User: How can a small helical binder suit a surface that mixes exposed aromatic rings with charged and polar loops? The target is an Ig-like domain-containing protein from Flavobacteriaceae.

Target: MKSLKKFMMLLLVLVLFTSGSCSDDDEFGPTLPPITQTGENTFGCYVDGKLLIPRDGTGTLHTQDKGVSFWGSPNQFEYNEISVRDFKTGNWGLLNLHIVDLHKNGKGSYTIYNSNCEDGIDAKENINITTRWLDSASGNLKWYCSVENGGTLTITRYDFENRIVSGTFNCTVQNRDDPSDRIEITEGRFDLKWDTVMYTNFP

Starting minibinder: MTEELREFAREKLGPYLDAEDVEEVFDLVKARPDTVDVPGLVYGAKAKRPELTMDQMFIIYVQLKRLARELRRQ

Co-folded model of the target and the binder:
């Protein structure tokens, strides 16, 4: 049984638990990263109470399966999108945080609005979230999209010179195919250095 | 139709990918335009051409999303 834990003293997180290591970090498994503003290239949240963190996959001849992608050019200022993938849990976990005017507005608190359930160039021109996974109970892929005034994105640091964007978020999201099915994204946090995140491993 | 979209891919992706890779990437997008891993393809391109900048990676991303959208309409 994996315990929820803080990584204090001999209670540190580490994947070596599967190897039988005596390290205290190994005993607790993955948890949310700490909230930081130093460009640590971290992301985490709970989606309907389930941990979502970026986890790299093996890739293919033409793909690399990176746990975090940061899309959008600082020089274009159209939008940025943080895409988070869990390639290890086997449920195809994905979350897209779409942010218009990030480089223009910088640090601050912003409302998360309704999504048209699209990402990238097809997304609505607002701040929105989409998330999806394979639901083991139903065997179906479930897609959830942020609702109007569904939450808050707080950018706690925006530092163009150091290429750092850090923030926290929470949001109500609604099943694309069932409007009565709403869940919460909670304890969202990220601390990205957008020029180095592509070189960061998410085991 | 399909050949027009393949020529679009050659024109828009050709500056950033080898010609053979453009053809293979097109085929991957065509096979599953609604589920293709566009971020994965862009990072794959970066791995093959480490000199690609973030701006160029974003251009590739946009063109792949456009291509996937048009192929879904087929």
């Amino acid at each position: 049984m994996k315990s929820l834990k803080k990584f204090m003293m001999l209670l540190l997180v580490l994947v070596l638990f599967t190897s039988g290591s005596c390290s205290d970090d190994d005993e607790f498994g993955p948890t949310l990263p700490p909230i930081t503003q130093t460009g640590e290239n971290t992301f985490g949240c709970y989606v309907d109470g389930k941990l979502l963190i970026p986890r790299d996959g093996t890739g293919t001849l033409h793909t690399q399966d990176k746990g975090v992608s940061f899309w959008g050019s600082p020089n274009q200022f159209e939008y940025n999108e943080i895409s988070v993938r869990d390639f290890k849990t086997g449920n195809w976990g994905l979350l897209n945080l779409h942010i218009v005017d990030l480089h223009k507005n910088g640090k601050g608190s912003y409302t998360i609005y309704n999504s048209n359930c699209e990402d990238g160039i097809d997304a609505k021109e607002n701040i929105n979230i989409t998330t999806r996974w394979l639901d083991s109970a139903s065997g179906n892929l479930k897609w959830y999209c942020s609702v109007e005034n569904g939450g808050t994105l707080t950018i706690t640091r925006y530092d163009f010179e150091n290429r750092i964007v850090s923030g926290t978020f929470n949001c109500t999201v609604q099943n694309r195919d069932d409007p009565s099915d709403r869940i919460e994204i909670t304890e969202g946090r990220f601390d990205l250095k957008w020029d180095t995140v592509m070189y960061t491993n998410f085991p | 139709m399909t050949e027009e979209l393949r020529e679009f891919a050659r024109e828009k992706l050709g500056p950033y990918l080898d010609a053979e890779d453009v053809e293979e990437v097109f085929d991957l997008v065509k096979a599953r335009p609604d589920t293709v891993d566009v971020p994965g393809l862009v990072y794959g391109a970066k791995a093959k051409r480490p000199e690609l900048t973030m701006d160029q990676m974003f251009i590739i991303y946009v063109q792949l999303k456009r291509l996937a959208r048009e192929l879904r309409r087929q």

Expert: It has to cover the rings while giving nearby polar groups partners. Initially, binder helices 3 and 4 surround target W71, helix 2 meets target H62, and basic side chains on helix 4 face target D119 and D122. All structures and effects described here are computed predictions, not measurements.

User: What does the first trial, Y43F/K48R, do?

Expert: It is predicted to strengthen binding and becomes the working design. On helix 3, F43 lacks the tyrosine hydroxyl and stays against target K66, S69 and M198, though it leaves W71. R48 hydrogen-bonds to the backbone of target H62, a residue the lysine also bonded. Neither swap can be credited alone.

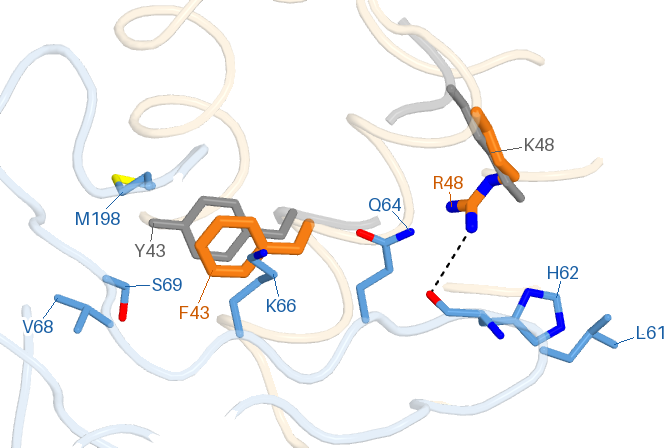
Y43F/K48R near target H62, K66, S69 and M198, with old side chains gray, new ones orange and target residues blue. Each close-up shows one of several predicted models, with close polar atoms joined by dashes; the text counts only contacts that most of the models share.

User: And D37W/V42R?

Expert: Predicted binding weakens sharply. Binder loop residue D37 had a salt bridge to target R85, and V42 on helix 3 rested on target W71. The variant cannot be placed reliably, so poor tolerance of the added bulk or charge is only an inference.

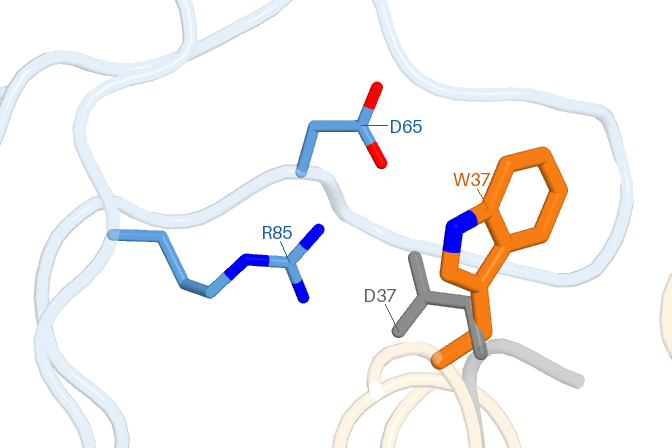
D37W beside target D65 and R85.

User: What about E24D/L41M?

Expert: Binding is predicted to stay about the same, so the working design stands. The shorter D24 on helix 2 still reaches target H62. On helix 3, M41 only grazes target H62 and T63, whereas leucine sat against T63.

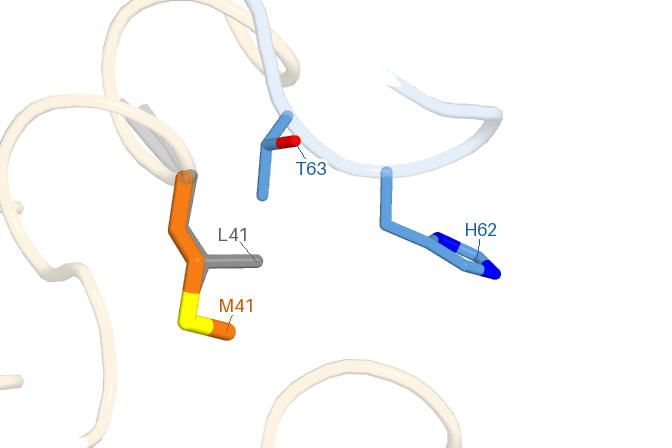
L41M beside target H62 and T63.

User: How does D37N/F43Y fare?

Expert: It leaves predicted binding essentially unchanged and is not kept. N37 gives up the salt bridge to target R85 but replaces a like-charge encounter with target D65 by a hydrogen bond. Y43 regains target W71. The swaps may each be neutral, or may offset one another.

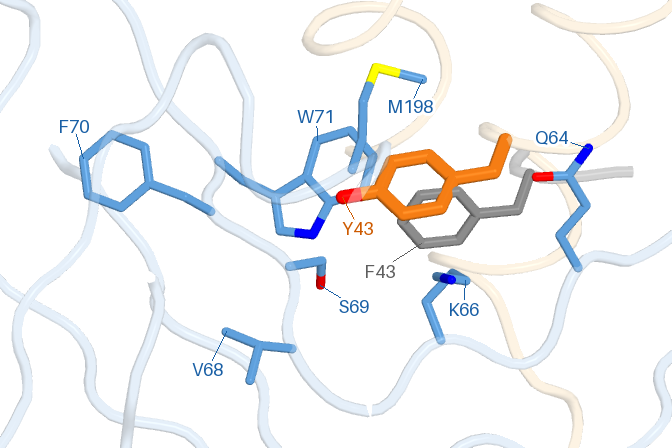
F43Y among target Q64, K66, S69, W71 and M198.

User: What happens with R66I/R69E?

Expert: These helix 4 swaps are predicted to weaken binding greatly. R66 lay against target I121, and R69 paired with target D122. No dependable arrangement emerges for the variant, but a glutamate facing that acidic loop would plausibly be repelled.

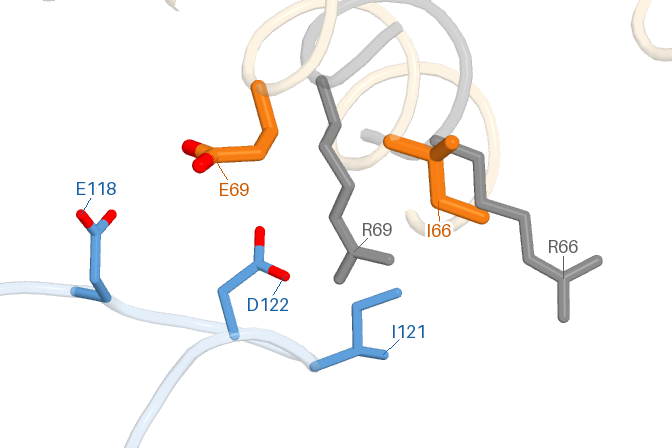
R66I/R69E near target E118, I121 and D122.

User: And D21N/F43A/R48K?

Expert: Much weaker binding is predicted. A43 touches target Q64 but loses the ring's contacts with K66, S69 and M198. K48 still bonds to target H62, which N21 on helix 2 now brushes. The missing ring seems the likeliest cause, though it is not tested alone.

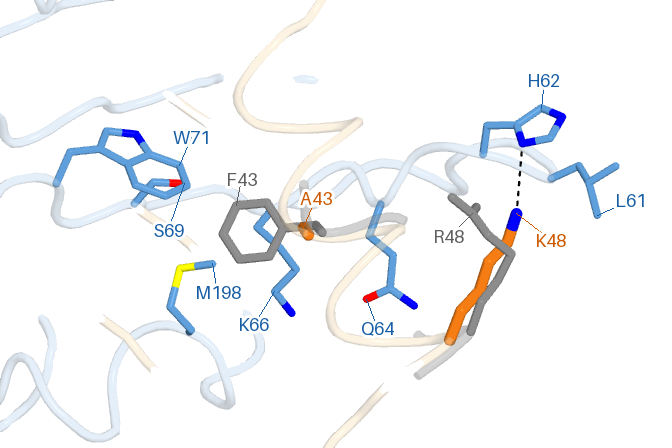
F43A/R48K near target H62, Q64, K66, S69 and M198.

User: What does V62W do?

Expert: This swap is predicted to weaken binding severely. On helix 4, valine fitted against target F77 and I121, while tryptophan retains only I121. The space probably suits a compact side chain better than a broad indole.

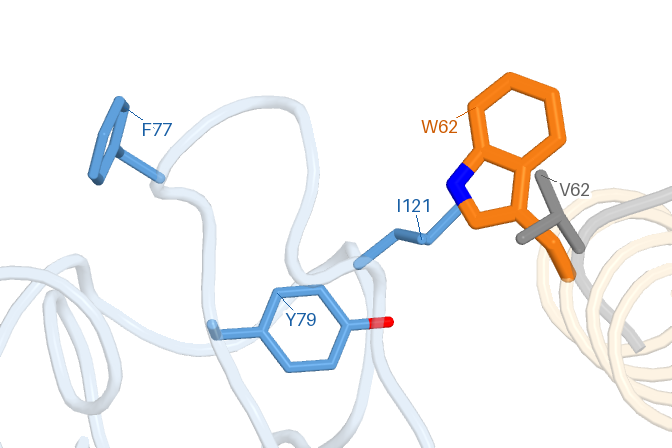
V62W beside target F77, Y79 and I121.

User: How about G40V/Y61E/R69E?

Expert: Predicted binding is far weaker, and the variant's placement is uncertain. G40 on helix 3 shared a backbone hydrogen bond with target Q64, Y61 on helix 4 covered target W71, and R69 paired with target D122. Crowding, lost aromatic contact and charge repulsion could all contribute.

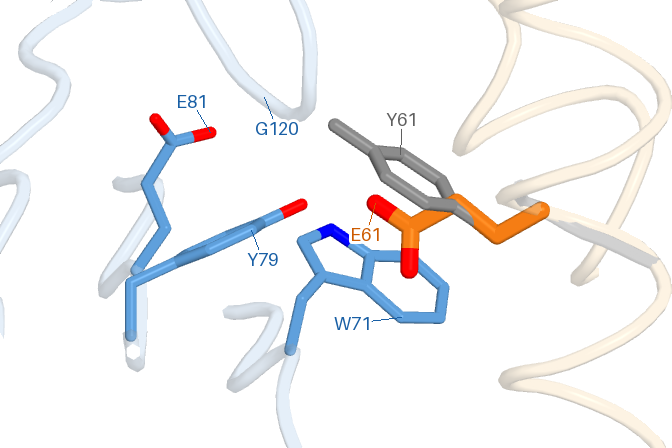
Y61E, overlaid on the earlier design's pose, near target W71, Y79 and E81.

User: And M54Q?

Expert: It is predicted to strengthen binding and joins the working design. Methionine on helix 4 lay against target D195 and Y199, whereas glutamine merely skims target M198. The contacts do not explain the gain.

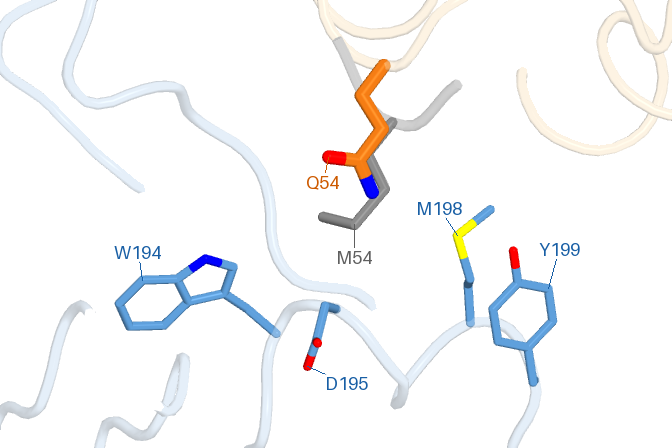
M54Q near target D195, M198 and Y199.

User: What comes of T35D/P39F/D55S?

Expert: Together they are predicted to weaken binding markedly. F39 on helix 3 keeps proline's contact with target W71 and adds S69. S55 on helix 4 loses a light touch on target S73 and Q76, and binder loop position 35 still lacks a steady partner. Losing proline's rigidity might matter, but the contacts single out no cause.

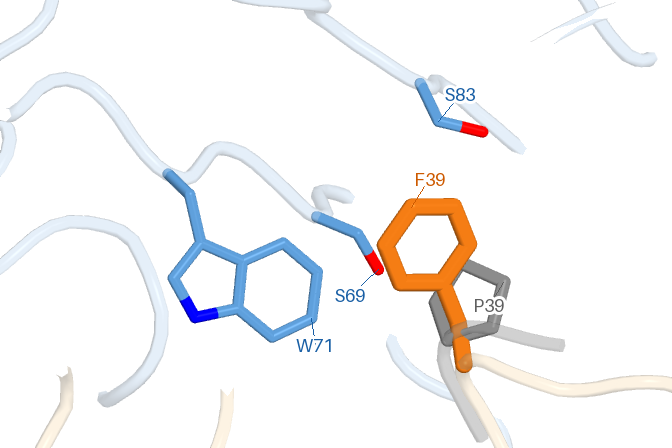
P39F beside target S69, W71 and S83.

User: What about F8W/T35Y/D37N?

Expert: This trial is predicted to strengthen binding, and all three swaps enter the working design. Unlike threonine, Y35 lies against target R85 and L134, with hydrogen bonds to R85 and the W92 backbone. N37 bonds to target D65 and touches F87. Position 8, on helix 1, makes no lasting target contact either way. The loop's new contacts probably account for the gain.

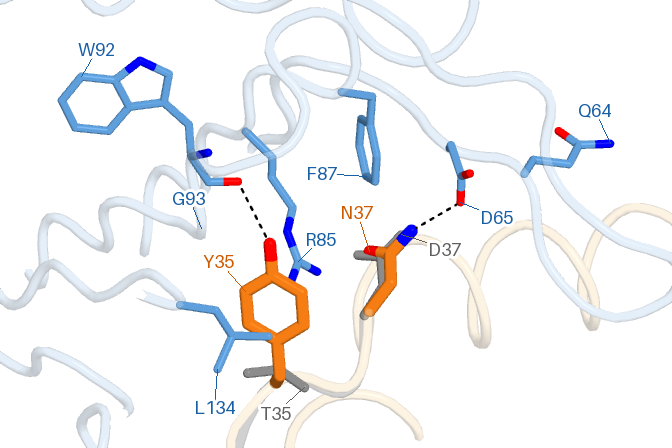
T35Y/D37N among target D65, R85, F87, W92 and L134.

User: And E24D/V36I?

Expert: Binding is predicted to weaken. D24 preserves the hydrogen bond to target H62. In the binder loop, I36 loses valine's faint contact with target R85, and Y35 slips off target L134. Since E24D appeared earlier in a neutral pair, a disturbed loop is the more plausible explanation.

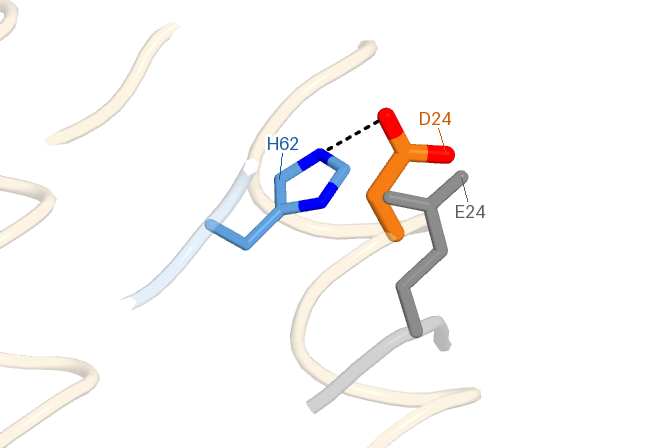
E24D beside target H62.

User: How does L28Q/Y35L/R73I fare?

Expert: The prediction is weaker binding. On helix 2, Q28 only brushes target H62, where leucine sat firmly. L35 keeps a backbone hydrogen bond to target R85 and meets L141, but loses W92 and L134. I73 on helix 4 forfeits a salt bridge to target E118. Any of these losses could matter.

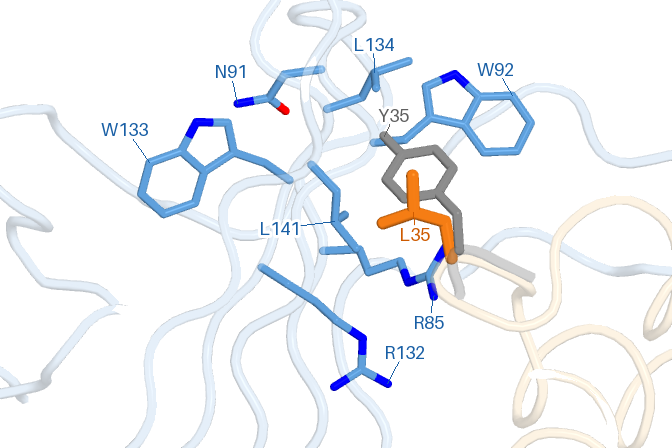
Y35L near target R85, W92, L134 and L141.

User: What does Y35T do?

Expert: On its own, it is predicted to weaken binding greatly. Threonine just reaches target R132, and the tyrosine's contacts with target R85, W92 and L134 disappear. Binder D34 also lets go of target R132 and L141, suggesting that the tyrosine anchors this stretch of loop.

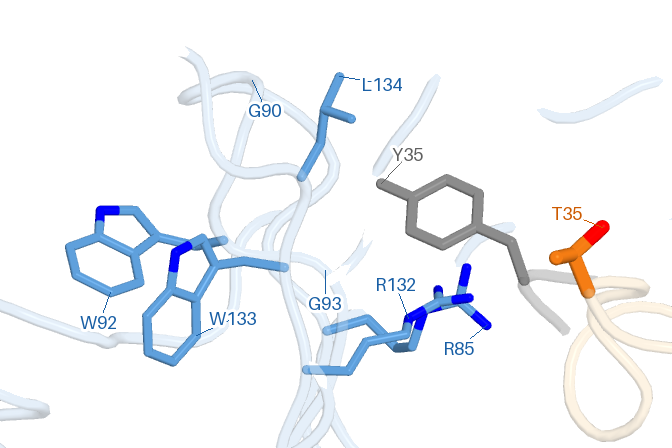
Y35T near target R85, W92, R132 and L134.

User: And L28I/G40A/Y61F?

Expert: A large weakening of binding is predicted. I28 still meets target H62, and A40 keeps the backbone bond to target Q64 while touching T63. F61 stays on target W71 but has no hydroxyl to bond with E81. Binder D34 and Y35 also lose backbone hydrogen bonds. The missing hydroxyl or a shift caused by the added methyl could be responsible.

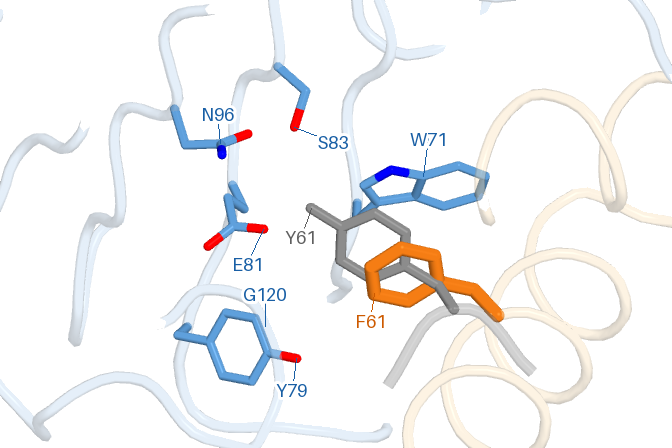
Y61F near target W71, Y79 and E81.

User: Which design is best overall?

Expert: The one carrying F8W/T35Y/D37N/Y43F/K48R/M54Q, which is predicted to bind far more strongly than the start.

Final design: MTEELREWAREKLGPYLDAEDVEEVFDLVKARPDYVNVPGLVFGAKARRPELTQDQMFIIYVQLKRLARELRRQ

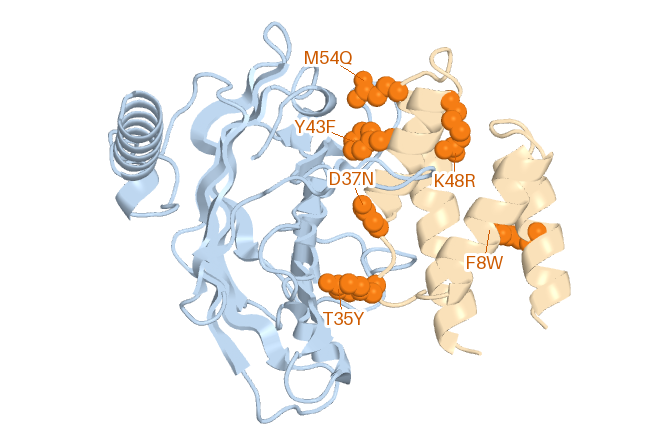
The final complex, with the target pale blue, the binder pale orange and side chains changed from the start as orange spheres.

User: What does this target want from a binder?

Expert: The predictions favor tyrosine at binder position 35, against target R85, W92 and L134, along with compact valine at 62 and glutamine over methionine at 54. Single swaps support each of these.

The remaining preferences are inferred from contacts and combined swaps. Binder P39, V42, F58, Y61 and an aromatic residue at 43 enclose target W71, with the Y61 hydroxyl reaching target E81. Binder G40 lies close to the target Q64 backbone, N37 partners target D65, and E24 and L28 meet target H62. Basic binder residues at 65, 69, 72 and 73 complement target E118, D119 and D122.

The predictions argue against shrinking binder position 35 or putting tryptophan at 62. Less certainly, they disfavor removing the ring at 43, enlarging 39, 40 or 42, and placing an acid at 61 or 69.